Shaping a nanobody against a RelE/ParE family toxin

A tryptophan sits in a helix near the start of our target, a RelE/ParE family toxin from a type II toxin-antitoxin system. The site around it includes basic side chains, a strand bearing a tyrosine, and a further helix carrying glutamates.

The target sequence is: MRIFKNAWFERFARKQKIRDEMLREAVRRAERGLIDADLGGGVIKQRVARPGQGRAGGYRTLILYCQRHRAFFVYGFAKNQQANISDEEEAAFKKAARHVLKLTDEQLYALILKGQFSEVEHDGETVS

Our starting binder, a 121-residue nanobody, is: EVQLVESGGGLVQAGGFLRLSCELRGSTSDGYPYAWFRQAPGKEREFVAGMLGHLLTAEFVKGRFTISRDNAKSTVYLQMSSLKPEDTAIYFCARGGEDGGITSASSYDYWGRGTQVTVSS

Every structure and outcome here is a model prediction, so experiments might tell a different story. Residues are numbered sequentially along each chain, without an antibody numbering scheme.

At the start, binder P33 and L52 rest against that tryptophan, target W8, while CDR3 reaches target R11, K15, Y75, Q81 and E89. Each step makes one or two swaps in the reference, the best binder so far.

1. If E59Q and I102V were adopted, would they be worth keeping? No, predicted binding declines. In CDR2, E59 forms a salt bridge with target K95, whereas neutral glutamine finds no lasting partner. In CDR3, valine keeps isoleucine's contacts with target Y75 and E89 and adds a backbone hydrogen bond to Y75. The lost charge pair may be the cost, despite new polar contacts to target R11 and K15, but the swaps come together. The starting design remains our reference.

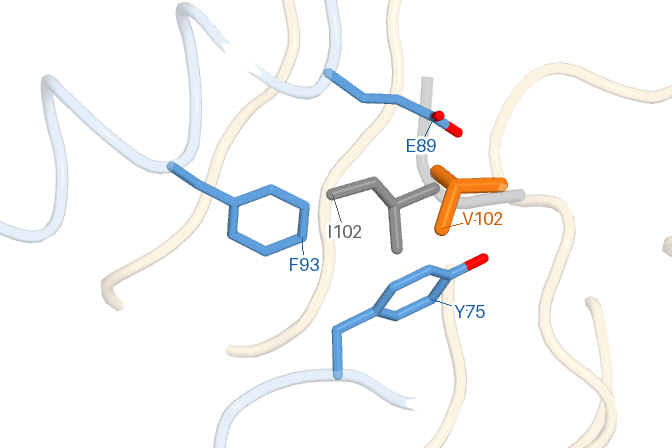
I102V is shown with target Y75, E89 and F93, with the old side chain gray, the new one orange and the target's residues blue. These views use one predicted model apiece and draw its polar contacts as dashes; a bond that most other predictions lack is treated as absent in the text.

2. Is binding preserved, improved or reduced following S29Q and G101H? Greatly reduced, the model predicts. S29 in CDR1 only grazes target R11, while G101 in CDR3 hydrogen-bonds through its backbone to target Y75. The variant cannot be placed reliably, so we have no new contacts to read. A histidine ring might crowd a spot where glycine lets the loop come close.

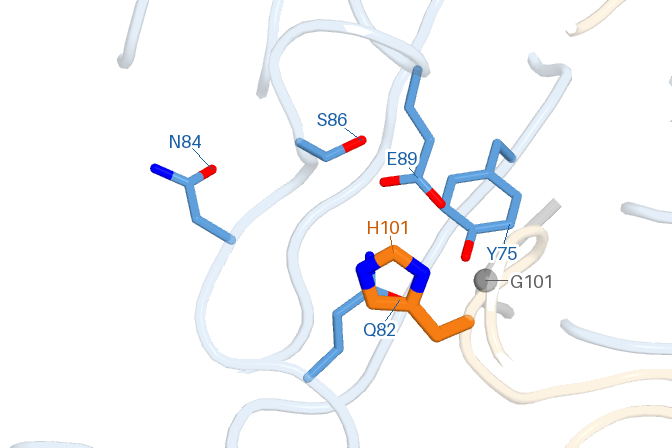
G101H is shown with target Y75, Q82, N84, S86 and E89.

3. Will G101D alone let the binder engage the target more strongly? No, far less strongly, by prediction. No trustworthy pose emerges, and this time position 101 alone is responsible. Its backbone bond to target Y75 may depend on glycine's small size or flexibility, and aspartate would also bring negative charge near target E89.

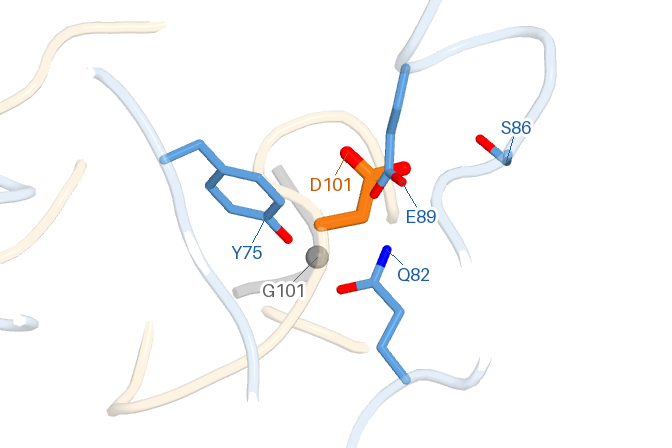
G101D is laid onto the earlier design's pose, beside target Y75, Q82, S86 and E89.

4. Would ordering G101P with T103S give us a better binder than we have now? No, we should expect a worse one. In the reference, G101 bonds to target Y75 and T103 leans on target E89; where their replacements sit is uncertain. Proline restricts the backbone and lacks an amide hydrogen, which fits a need for glycine, though serine may share the blame.

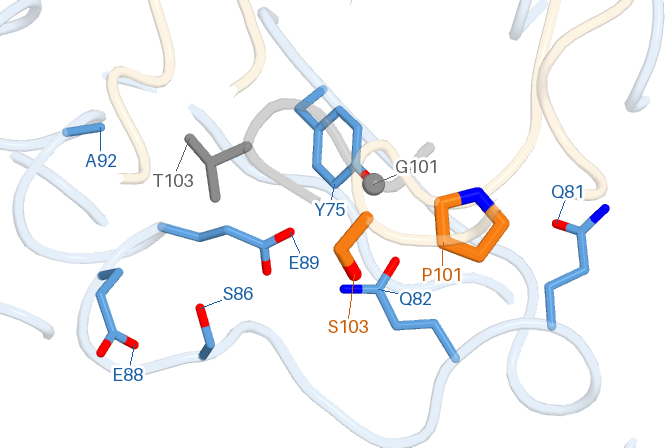
G101P and T103S are shown with target Y75, Q81, Q82, S86, E88, E89 and A92.

5. Can the variant with L56H and G100F out-bind the reference? No, it is predicted to fall far short. L56 in CDR2 brushes target Y65 and A96, and G100 in CDR3 lightly touches target W8, Y75, G76 and Q82. The variant has no dependable pose. A glycine with such close neighbours may leave no room for a phenyl ring, and histidine also makes position 56 more polar.

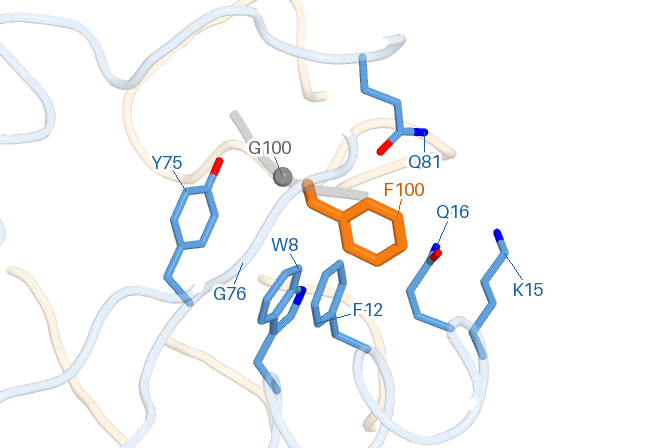
G100F is laid onto the earlier design's pose, among target W8, F12, K15, Q16, Y75, G76 and Q81.

6. Would T57S and I102V be worth keeping for binding purposes? No, modelled binding declines sharply. T57 in CDR2 has no stable target partner, while I102 lies against target Y75 and bonds through its backbone to target E89. Each swap removes just one carbon, yet the model can no longer place the binder with confidence. The contacts do not explain so large a loss.

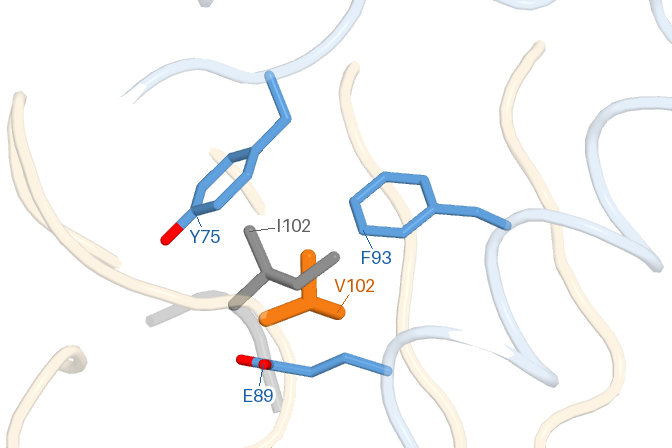
I102V is shown beside target Y75, E89 and F93.

7. Do L52W and E98K preserve, improve or reduce binding? They reduce it severely in the prediction. L52 in CDR2 nestles against target W8 and Y75, and E98 in CDR3 lies along target R11. With no reliable new pose, we can only infer that tryptophan is too bulky at 52, that lysine is repelled by target R11 and K15, or both.

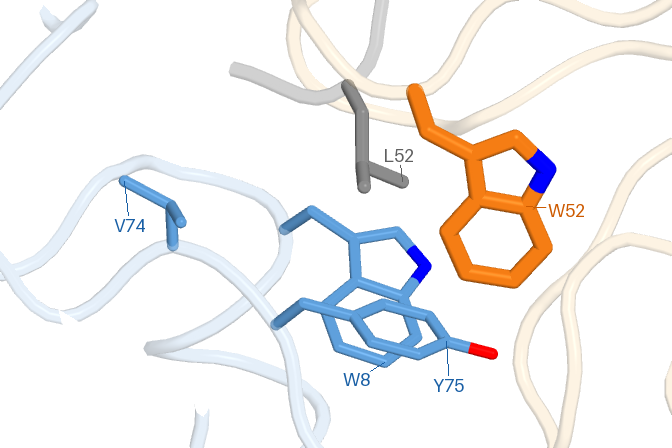
L52W is shown with target W8, V74 and Y75.

8. Will L52T and G100M let the binder hold the target more strongly? No, the computed hold is much weaker, and the pose is uncertain. Threonine offers target W8 and Y75 less hydrophobic surface than leucine does, while methionine adds a long side chain where glycine skims those same rings. Either could do the damage.

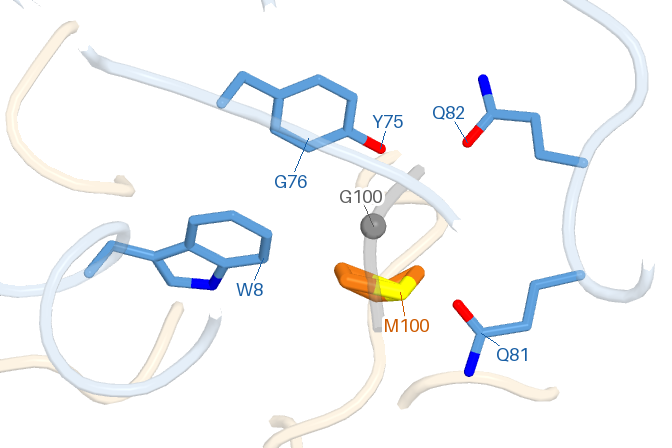
G100M is shown with target W8, Y75, G76, Q81 and Q82.

9. Would ordering G31P with G100D get us a better binder? No, a far worse one is predicted. G31 in CDR1 makes a backbone hydrogen bond to target R11, which proline could distort, and aspartate would put a charge where G100 skims target W8 and Y75. Both ideas remain guesses, since the variant settles into no convincing pose.

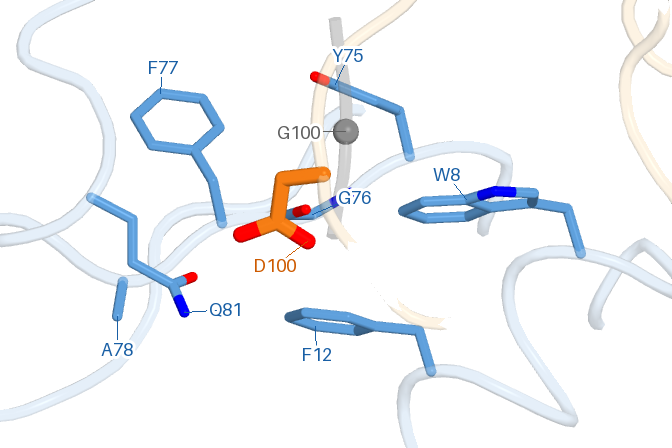
G100D is shown with target W8, F12, Y75, G76, F77, A78 and Q81.

10. Can a variant carrying G53T and E98W out-bind the reference? Yes, by a wide predicted margin. G53 in CDR2 has no steady contact, but threonine there reaches target W8. Where E98 meets only target R11, tryptophan covers both R11 and W8. Elsewhere, binder L55, L56 and T57 gain contacts with target H99, V74 and K95 respectively, while binder D99 lets go of target Q81. Burying more of the target's tryptophan plausibly helps, though the credit belongs to the pair. This becomes the reference.

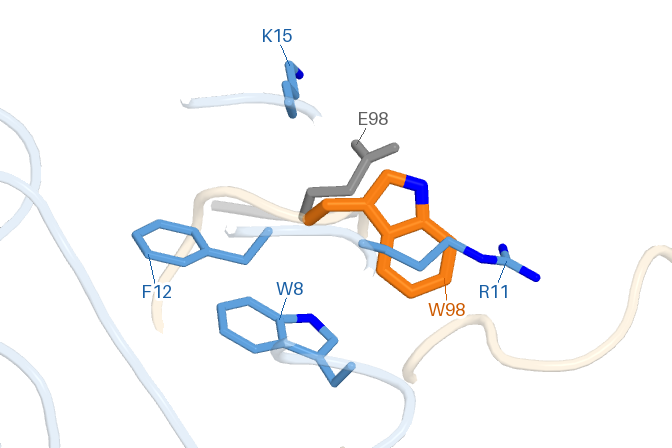
E98W is shown with target W8, R11, F12 and K15.

11. If we adopted D30L and P33V, would they deserve to stay? No, predicted binding drops steeply. In CDR1, D30 hardly reaches target R11, while P33 sits against target W8. The new contacts cannot be read with confidence. Losing proline may disturb both that packing and the loop's shape, but we cannot separate this from losing the aspartate.

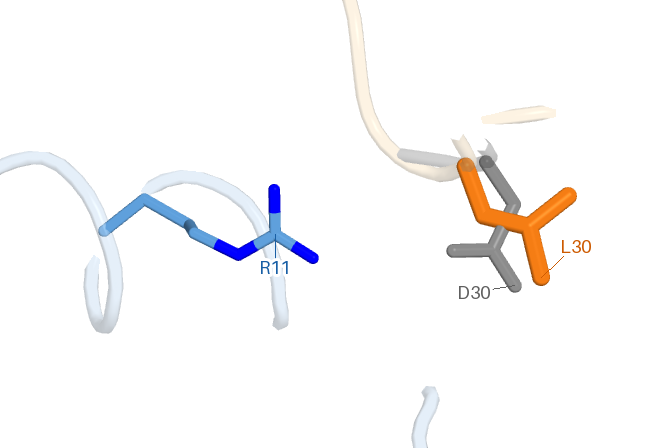
D30L is laid onto the earlier design's pose, near target R11.

12. Is binding preserved, improved or reduced following T103S alone? Reduced, according to the model. Threonine presses against target E89, whereas serine makes a backbone hydrogen bond to it, and binder L56 slips off target V74. Threonine's methyl group seems to supply useful packing in this reference, which we keep.

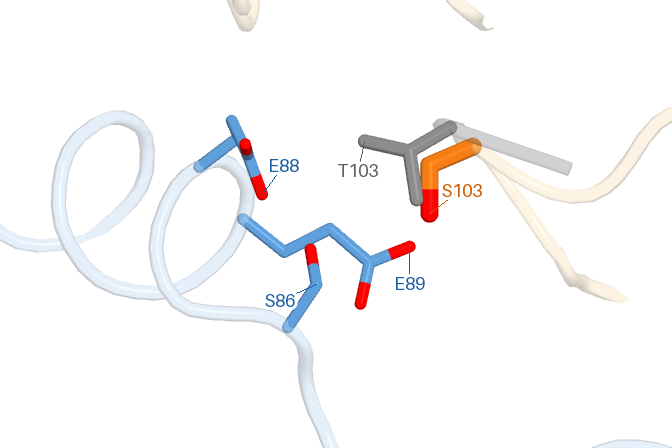
T103S is shown with target S86, E88 and E89.

13. Will A58I let the binder engage the target more strongly? Yes, more strongly, the model predicts. In CDR2, alanine only brushes target E88 and A92, while isoleucine settles against E89 and A92 on that helix. Binder T53 and W98 gain packing on target N6 and K15 respectively. Binder I102 trades its contacts with target E89 for a backbone bond to target Y75, and binder T57 loses its bond to target K95. Filling space beside the helix apparently outweighs the losses, and A58I joins the reference.

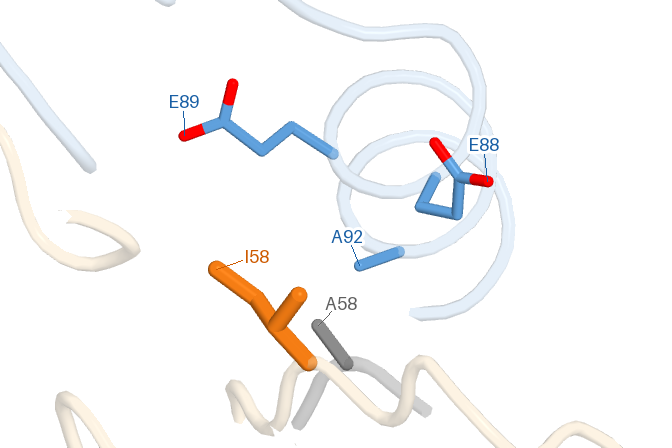
A58I is shown with target E88, E89 and A92.

14. Would ordering I102Y with S107Y give us a better binder than we now have? No, a worse one, by prediction. Tyrosine at 102 still lies on target Y75 and adds packing and a hydrogen bond with target E89, but loses the backbone bond to Y75. Further along CDR3, S107 grazes target Q81, and its replacement finds no steady partner. Binder G100 gains a bond to that glutamine, yet binder L56, W98 and T103 each lose packing. The added bulk may unsettle the wider interface.

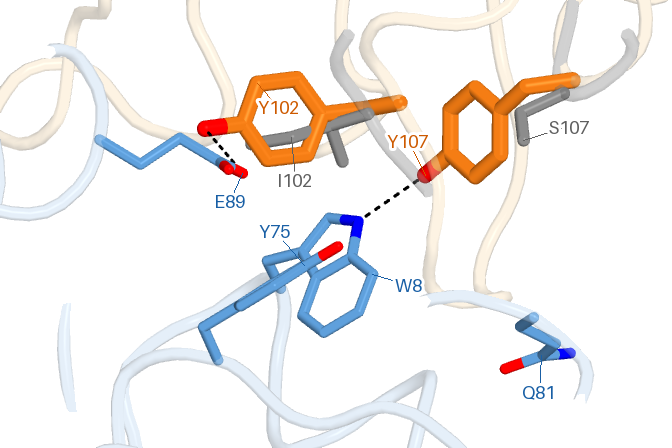
I102Y and S107Y are shown with target W8, Y75, Q81 and E89.

15. Can G100S with I102V out-bind the reference? No, it falls far short in the model, with no credible pose. In the reference, G100 lies close to target W8, Y75, G76, F77, Q81 and Q82, and I102 holds target Y75. Every replacement of G100 has accompanied a large predicted loss, suggesting that even serine fits poorly, although none has been tried alone.

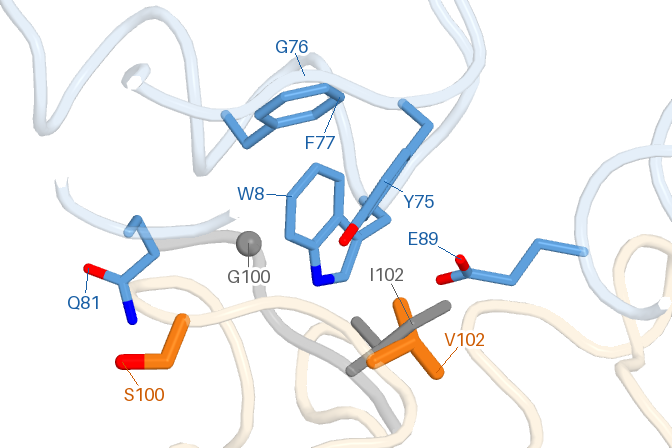
G100S and I102V are laid onto the earlier design's pose, with target W8, Y75, G76, F77, Q81 and E89.

16. If I102V and T103S were adopted together, would they be worth keeping? Yes, predicted binding improves. Valine retains isoleucine's backbone bond and packing with target Y75 and also meets target E89. Serine replaces threonine's packing on that glutamate with a hydrogen bond, while binder W98 loses touch with target K15. T103S alone hurt an earlier reference, and I102V has appeared only in losing pairs until now, so the benefit may depend on shrinking both neighbours together, or on binder I58. Both swaps enter the reference.

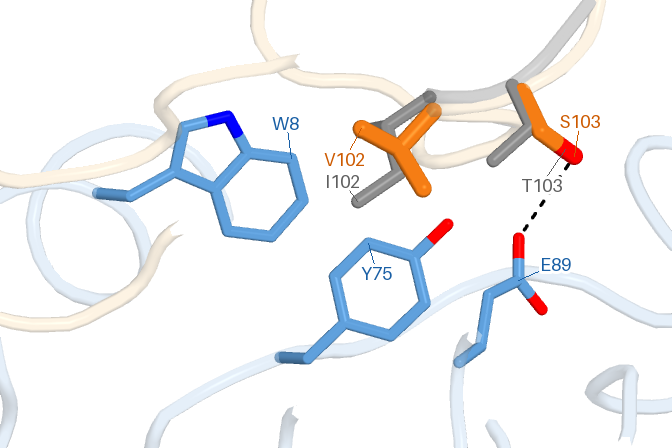
I102V and T103S are shown with target W8, Y75 and E89.

17. Does T53N leave binding preserved, improved or reduced? Greatly reduced, the model says. Threonine fits against target N6 and W8, but asparagine scarcely touches either. Binder L56 shifts from target V74 to A92, and binder L55 and V102 lose packing on target L111 and E89 respectively. Threonine's compact, branched shape probably suits the target's tryptophan better than a polar amide does, so T53 stays.

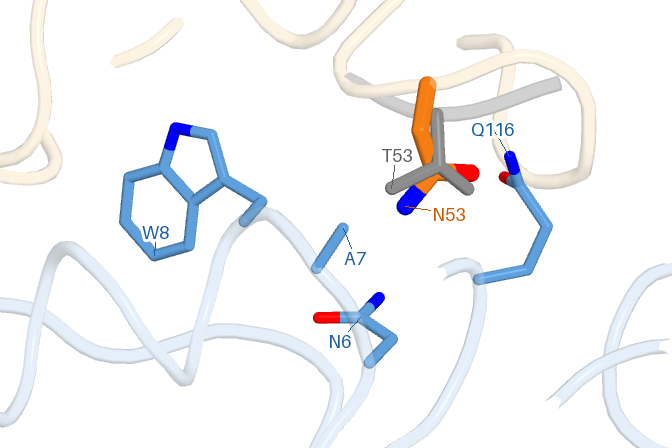
T53N is shown with target N6, A7, W8 and Q116.

The best design overall comes from step 16. It carries G53T, A58I, E98W, I102V and T103S, has a confidently modelled interface, and is predicted to bind far better than the start.

Its sequence is: EVQLVESGGGLVQAGGFLRLSCELRGSTSDGYPYAWFRQAPGKEREFVAGMLTHLLTIEFVKGRFTISRDNAKSTVYLQMSSLKPEDTAIYFCARGGWDGGVSSASSYDYWGRGTQVTVSS

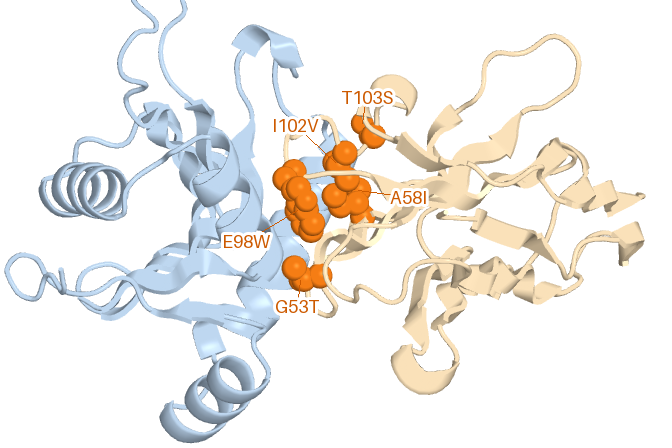
The whole final complex is shown with the target pale blue, the binder pale orange and the side chains that differ from the start as orange spheres.

So what does this target want from a binder? The predictions favor surrounding target W8 with largely nonpolar surface, supplied by binder P33, L52, T53 and W98, with a backbone hydrogen bond from binder G97. They favor hydrophobic side chains along CDR2, where L55 meets target L111 and F117, L56 meets target V74 and F93, and I58 meets target E89 and A92. Framework F60 adds packing on target E88 and E89.

In CDR3, the favored design pairs an acidic D99 with target K15 and keeps glycine at 100 and 101, the latter bonding through its backbone to target Y75 and Q82. Compact V102 and hydroxyl-bearing S103, taken together, fit against target Y75 and E89. The predictions argue against replacing either glycine or putting asparagine at 53. More tentatively, since these swaps come only in pairs, they also discourage replacing binder P33 or L52, placing a positive charge at 98, or adding an aromatic ring at 102.